Scientist: The target is an integrase arm-type DNA-binding domain-containing protein from Halomonas.

Target sequence: MSANNERRPLNQFNVRRLIDTEGWSEVWDTEVSGFHVRKTSKSASYRLSYRHPITHKRHTLTLGRADQIAFRDAKEAAAQTVSMLARQALSQQVEAVYNQCSATNQSS

Starting minibinder: SEETRRELKRLFGEMLRELNPKQREIFERKSKELFEAASRGDERRVVRVQKEIIRSFPLELLDKIHNFGVRAFAIIVLERRAQQ

Colleague: All structures and binding effects here are computed predictions that would need experimental confirmation.

Scientist: Is changing the binder's Arg55 to Gln, His66 to Phe and Arg81 to His favourable for binding?

Colleague: Unfavourable, by prediction. On binder helix 4, His66 lay against target His52 and Pro53, and Arg81 formed a salt bridge with target Asp73. Losing that charge pair may hurt, but the variant cannot be placed reliably.

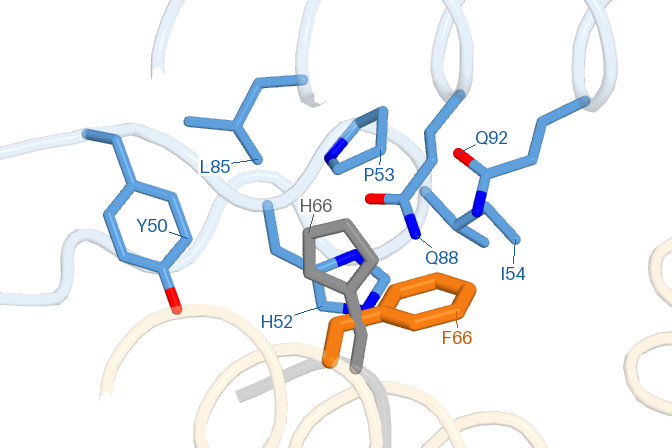
Binder His66 to Phe on the earlier pose, old side chain gray and new orange, with target His52 and Pro53 in blue. In every panel, a dashed line is a polar contact in that particular model; only those that persist from model to model count as bonds in the text.

Scientist: How do Ser56 to Glu, Leu59 to Phe and Leu78 to Tyr rank against the start?

Colleague: The start is predicted to bind far more strongly. Binder Leu59 touched target Thr55, while Leu78 nestled among target Leu63, Ile69, Asp73 and Ala77. Tyrosine may be too bulky for that mostly nonpolar patch.

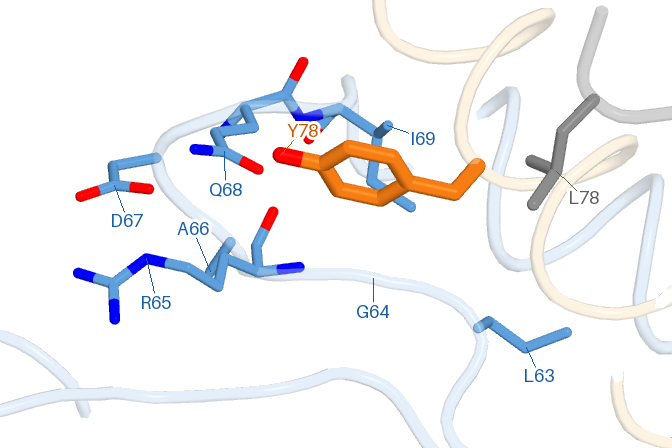
Binder Leu78 to Tyr on the earlier pose, with target Leu63 and Ile69.

Scientist: Does Glu43 to Trp with Leu62 to Val gain or lose affinity?

Colleague: It loses predicted affinity. Binder Glu43 had no stable contact and Leu62 only grazed target His52, so the contacts don't explain it.

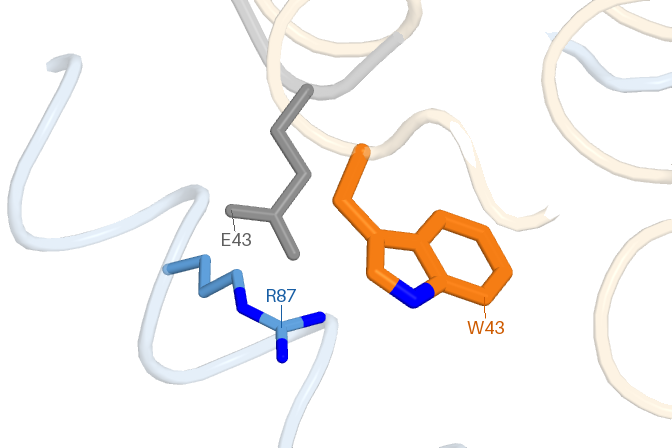
Binder Glu43 to Trp, with target Arg87.

Scientist: Is Gln50 to Arg with Phe73 to Ser favourable?

Colleague: Strongly unfavourable in the model. Binder Phe73 covered target Gln80, Thr81 and Met84, a helical surface that little serine probably leaves exposed.

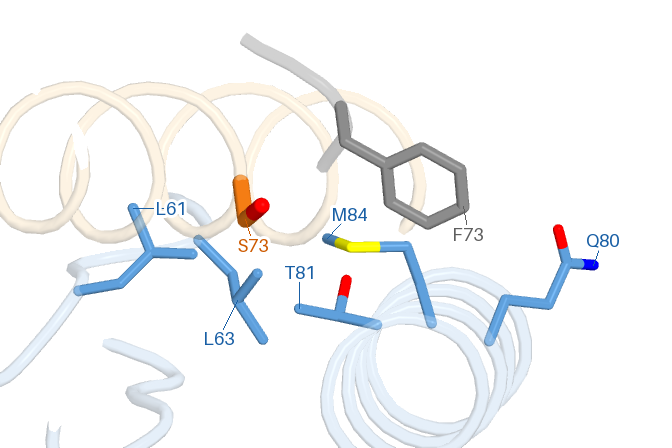
Binder Phe73 to Ser on the earlier pose, with target Gln80, Thr81 and Met84.

Scientist: Which binds more strongly, the start or Ala74 to Val with Arg81 to Asp?

Colleague: The start, as computed. Aspartate puts a negative charge where arginine met target Asp73 and Glu76, which may repel it. Valine could also crowd target Leu61 and Thr81, which alanine just reached.

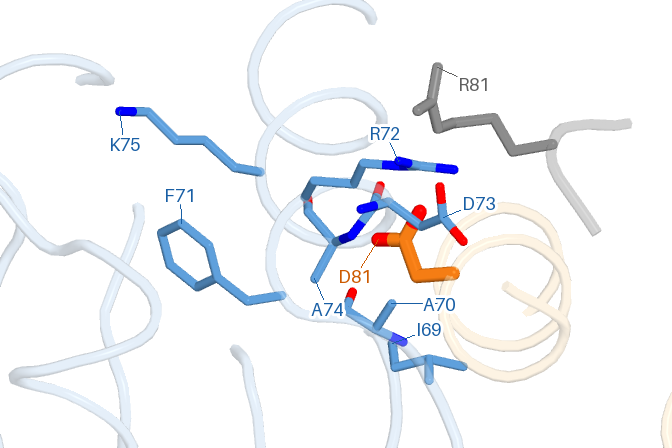
Binder Arg81 to Asp on the earlier pose, with target Arg72 and Asp73.

Scientist: What happens to affinity with His66 to Leu, Phe73 to Tyr and Ala82 to Gly?

Colleague: Predicted affinity rises greatly, making this the best design so far. The binder shifts: Leu66 meets target His52 and Ile54, Tyr73 keeps target Thr81 and Met84, and Gly82 brushes target Asp73. Binder Arg81 also no longer sits near target Arg72. Nonpolar packing and reduced repulsion may both help, though no change is isolated.

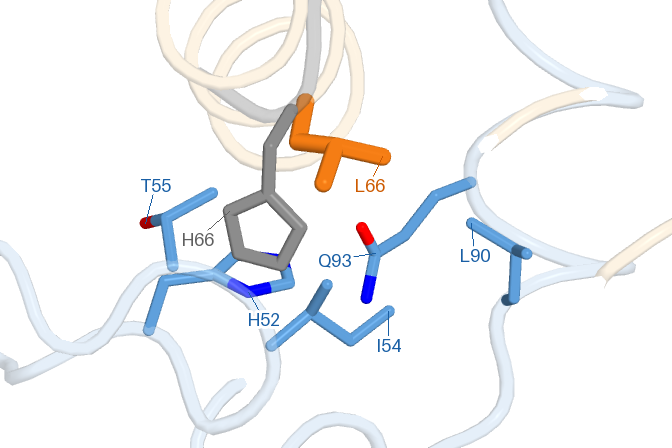
Binder His66 to Leu on the new pose, with target His52 and Ile54.

Scientist: From there, is Val47 to Ile with Leu66 to His favourable?

Colleague: The prediction is strongly unfavourable. Binder Val47 had no lasting contact, so losing leucine's fit against target His52 and Ile54 is a plausible cause, without a dependable pose to confirm it.

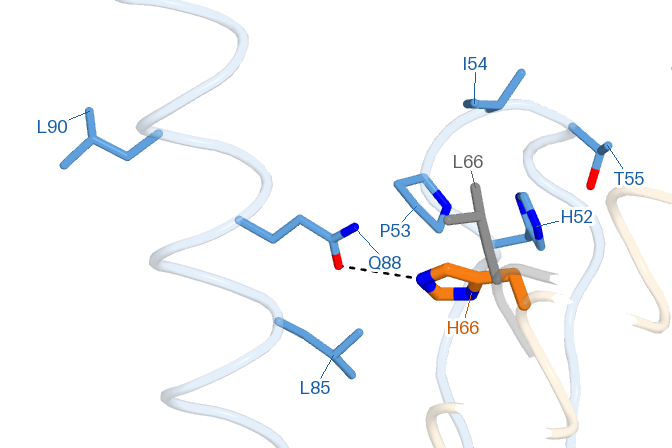
Binder Leu66 to His, with target His52 and Ile54.

Scientist: How do Val46 to Gln, Leu62 to Asn and Val70 to Ile rank?

Colleague: The best design so far is modelled as much stronger. In a shifted pose, Ile70 adds target His52 and Met84 to valine's partners, target Tyr50 and Leu85. Gln46 skims target Met84, and Asn62 loses a faint touch on target Thr55. These contacts don't account for the drop.

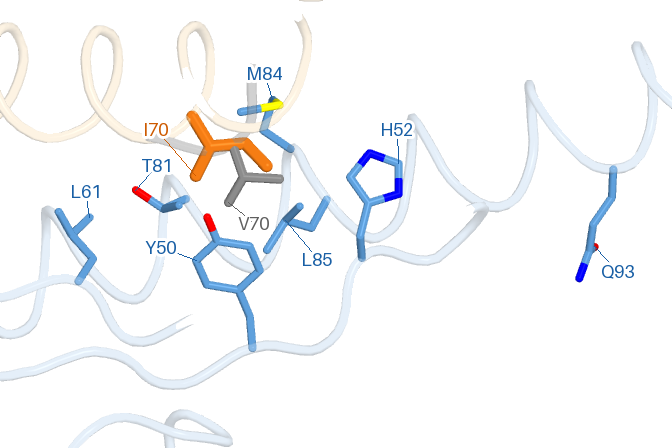
Binder Val70 to Ile, with target Tyr50, His52, Met84 and Leu85.

Scientist: Do Gln50 to Asn, Leu66 to Gln and Tyr73 to Asn gain or lose affinity?

Colleague: A large loss is expected. Polar amides probably replace neither leucine against target His52 and Ile54 nor the ring against target Thr81 and Met84.

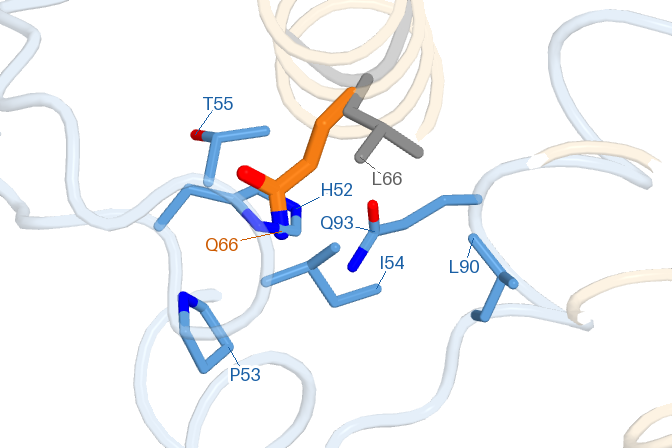
Binder Leu66 to Gln on the earlier pose, with target His52 and Ile54.

Scientist: Are Leu8 to Asn, Phe27 to His and Tyr73 to His favourable?

Colleague: Unfavourable, as modelled, although His73 keeps tyrosine's partners, adds target Gln80 and hydrogen-bonds to target Thr81. Binder positions 8 and 27 lie outside the interface, where polar replacements might weaken the fold.

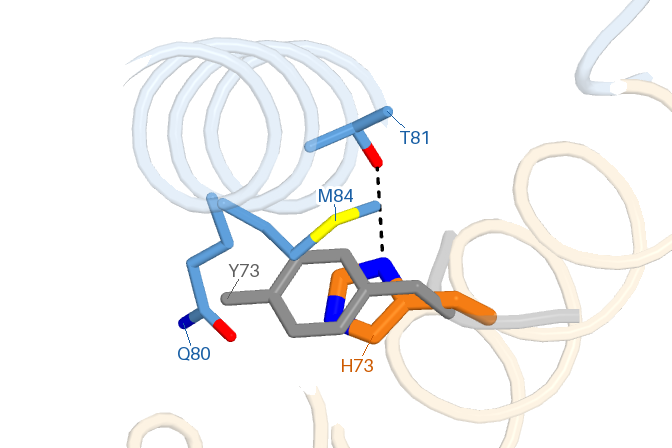
Binder Tyr73 to His, with target Gln80, Thr81 and Met84.

Scientist: Where do Leu34 to Ser, Gln50 to Leu and Val70 to Gly rank?

Colleague: Far below the best design so far in predicted binding. Only Val70 had steady partners, target Tyr50 and Leu85. Glycine removes that side chain and may loosen the helix.

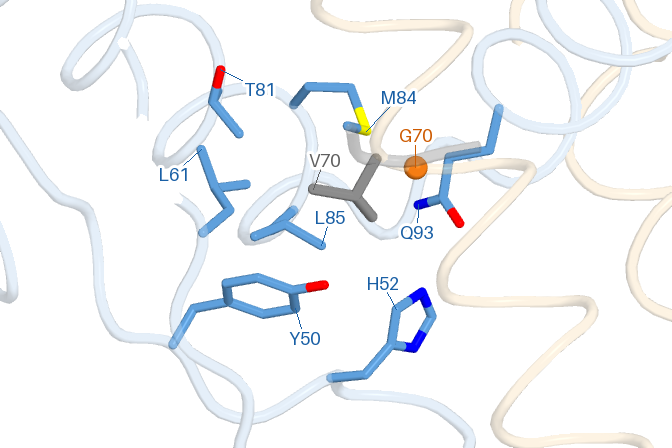
Binder Val70 to Gly on the earlier pose, with target Tyr50 and Leu85.

Scientist: Does affinity rise or fall with Lys32 to Gln, Phe35 to Leu and Leu78 to Tyr?

Colleague: Computed affinity falls sharply. The first two sit on binder helix 2, without stable target contacts. Tyrosine again replaces the leucine beside target Leu63 and Ile69, adding to the suspicion that space is tight.

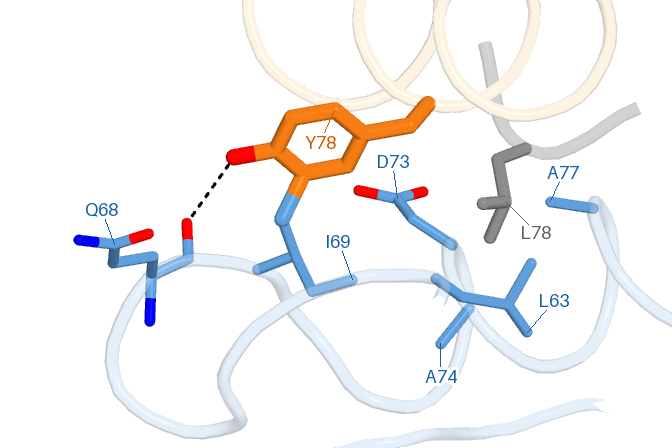
Binder Leu78 to Tyr, with target Leu63, Ile69 and Ala77.

Scientist: Is the step Leu59 to Gln, Val70 to Ala and Leu78 to Ala favourable?

Colleague: It is predicted to be very unfavourable. Binder Leu59 had no steady partner in this pose, but the alanines are probably too short to cover target Tyr50 and Leu85 or the patch around target Leu63.

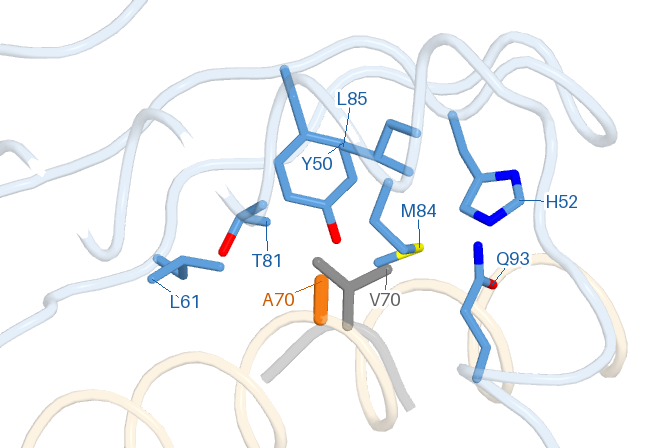
Binder Val70 to Ala on the earlier pose, with target Tyr50 and Leu85.

Scientist: How does Gln50 to Phe with Leu66 to His rank?

Colleague: The variant appears stronger in the model and is carried forward. Phe50, on helix 3, rests on target Met84 and Gln88, where glutamine had no hold. His66 keeps target His52, trades target Ile54 for Pro53 and hydrogen-bonds to target Gln88. The pose shifts, linking binder Glu43 to target Gln80 and binder Arg55 to target Glu95. Restoring histidine accompanied a loss earlier, so phenylalanine may make the difference.

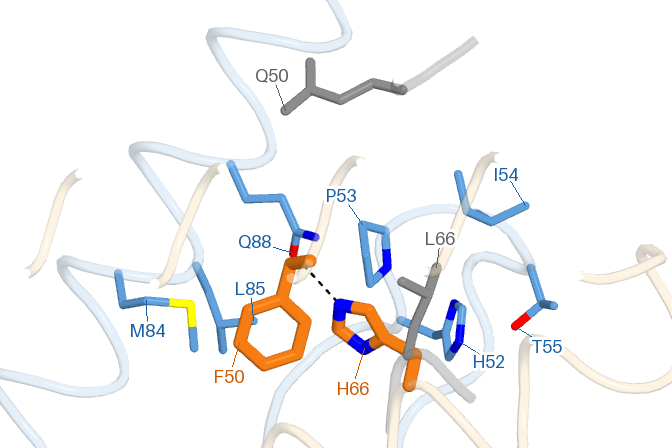
Binder Leu66 to His and Gln50 to Phe, with target His52, Met84 and Gln88.

Scientist: Does Tyr73 to Leu with Leu78 to Lys gain or lose affinity?

Colleague: It loses heavily, by prediction. Leucine cannot make tyrosine's hydrogen bond to target Gln80, and lysine probably pays a price for bringing charge against target Leu63 and Ile69.

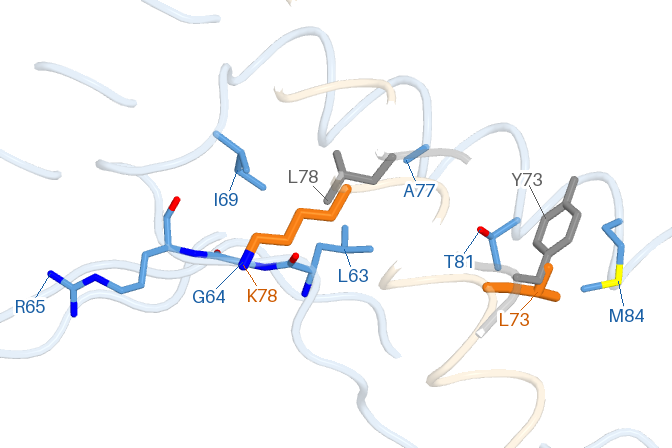
Binder Tyr73 to Leu and Leu78 to Lys on the earlier pose, with target Leu63, Ile69 and Met84.

Scientist: Are Leu62 to Asn, His66 to Lys and Arg71 to Gln favourable?

Colleague: Highly unfavourable, as computed. Leu62's backbone hydrogen-bonded to target His52, His66 to target Gln88, and Arg71 leaned on target Leu61. Any of these could be disturbed, but the variant's placement is too uncertain to tell.

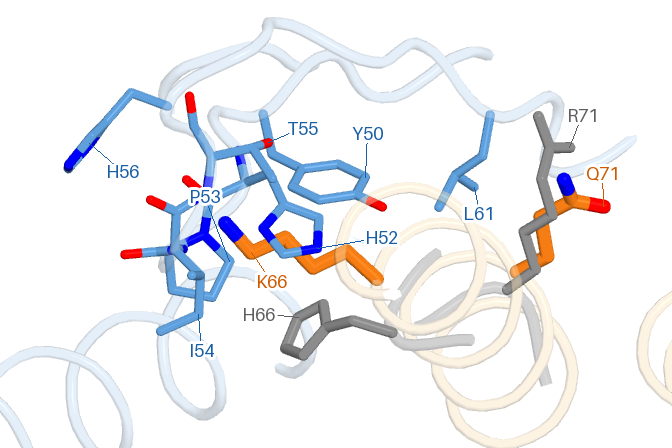
Binder His66 to Lys and Arg71 to Gln on the earlier pose, with target His52 and Leu61.

Scientist: How do Val47 to Ile, His66 to Met and Gly82 to Ala compare with the best design so far?

Colleague: The variant is predicted to bind more strongly and replaces it. Ile47 presses against target Met84, Arg87 and Gln88, which valine scarcely reached. Met66 keeps only target His52, and position 82 still grazes target Asp73. Isoleucine featured in an earlier loss, so it may help only once helix 3 lies against the target.

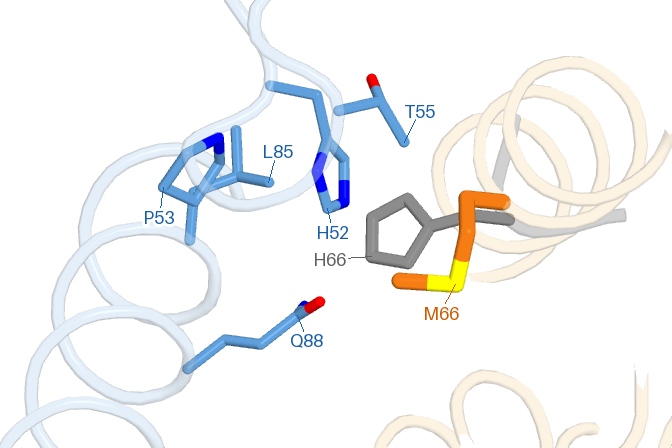
Binder His66 to Met, with target His52 and Gln88.

Scientist: Do Glu43 to Tyr, Phe50 to Ser and Ala82 to Gly gain or lose affinity?

Colleague: Modelled affinity drops steeply. Tyr43 loses glutamate's hydrogen bond to target Gln80 and salt bridge to target Arg87. Ser50 gives up target Met84 and Gln88, and binder Ile47 disengages as the pose shifts. Helix 3 seems to lose much of its grip.

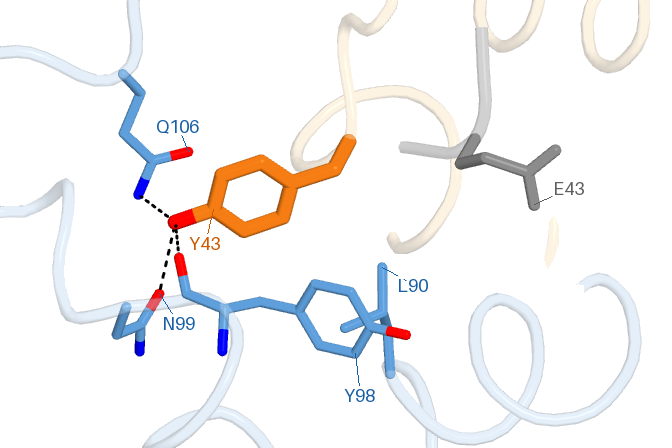
Binder Glu43 to Tyr on the new pose, with target Leu90 and Tyr98.

Scientist: Is Leu78 to Phe with Ala82 to Arg favourable?

Colleague: Strongly unfavourable, the prediction says. Arginine's effect near target Asp73 is unclear, but phenylalanine, like tyrosine, may overfill the space beside target Leu63 and Ile69.

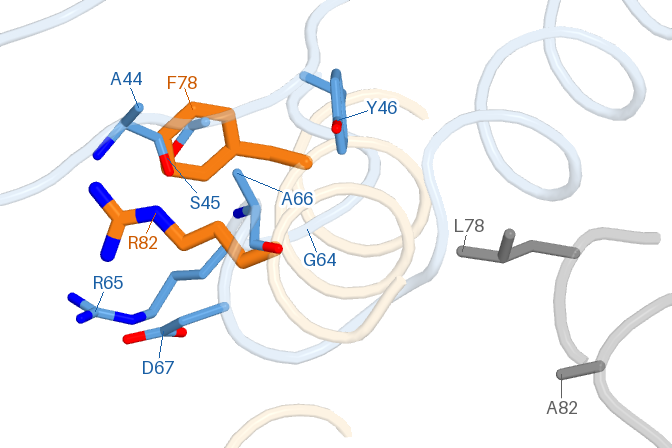
Binder Leu78 to Phe and Ala82 to Arg on the earlier pose, with target Tyr46 and Arg65.

Scientist: Which design is best overall?

Colleague: The one carrying Val47 to Ile, Gln50 to Phe, His66 to Met and Phe73 to Tyr. It has a confidently modelled interface and is predicted to bind far better than the start.

Its sequence: SEETRRELKRLFGEMLRELNPKQREIFERKSKELFEAASRGDERRVIRVFKEIIRSFPLELLDKIMNFGVRAYAIIVLERRAQQ

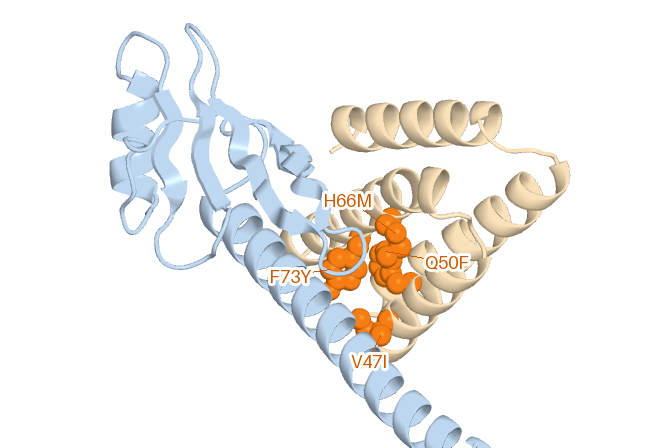
The final complex, target pale blue and binder pale orange, with side chains that differ from the start as orange spheres.

Scientist: What does this target want from a binder?

Colleague: The predictions favour a largely nonpolar stripe along binder helix 4: Val70 on target Tyr50, an aromatic Tyr73 on target Gln80, Thr81 and Met84, and Leu78 against target Leu63 and Ile69. Polar residues flank it, with binder Asp63 hydrogen-bonding to target Thr55 and His59, Asn67 to target Tyr50, and Arg81 pairing with target Glu76. Binder position 66, beside target His52, accepts leucine, histidine or methionine depending on context.

On helix 3, they favour hydrophobic Ile47 and Phe50 over target Met84 and Gln88, with binder Glu43 pairing with target Arg87, and binder Lys51 and Arg55 with target Glu95.

Since the changes came in groups, each preference is an inference. The predictions argue against rings, charge or alanine at binder position 78, shrinking or enlarging Val70, removing the ring at 50 or 73, and giving up the charge at 43 or 81.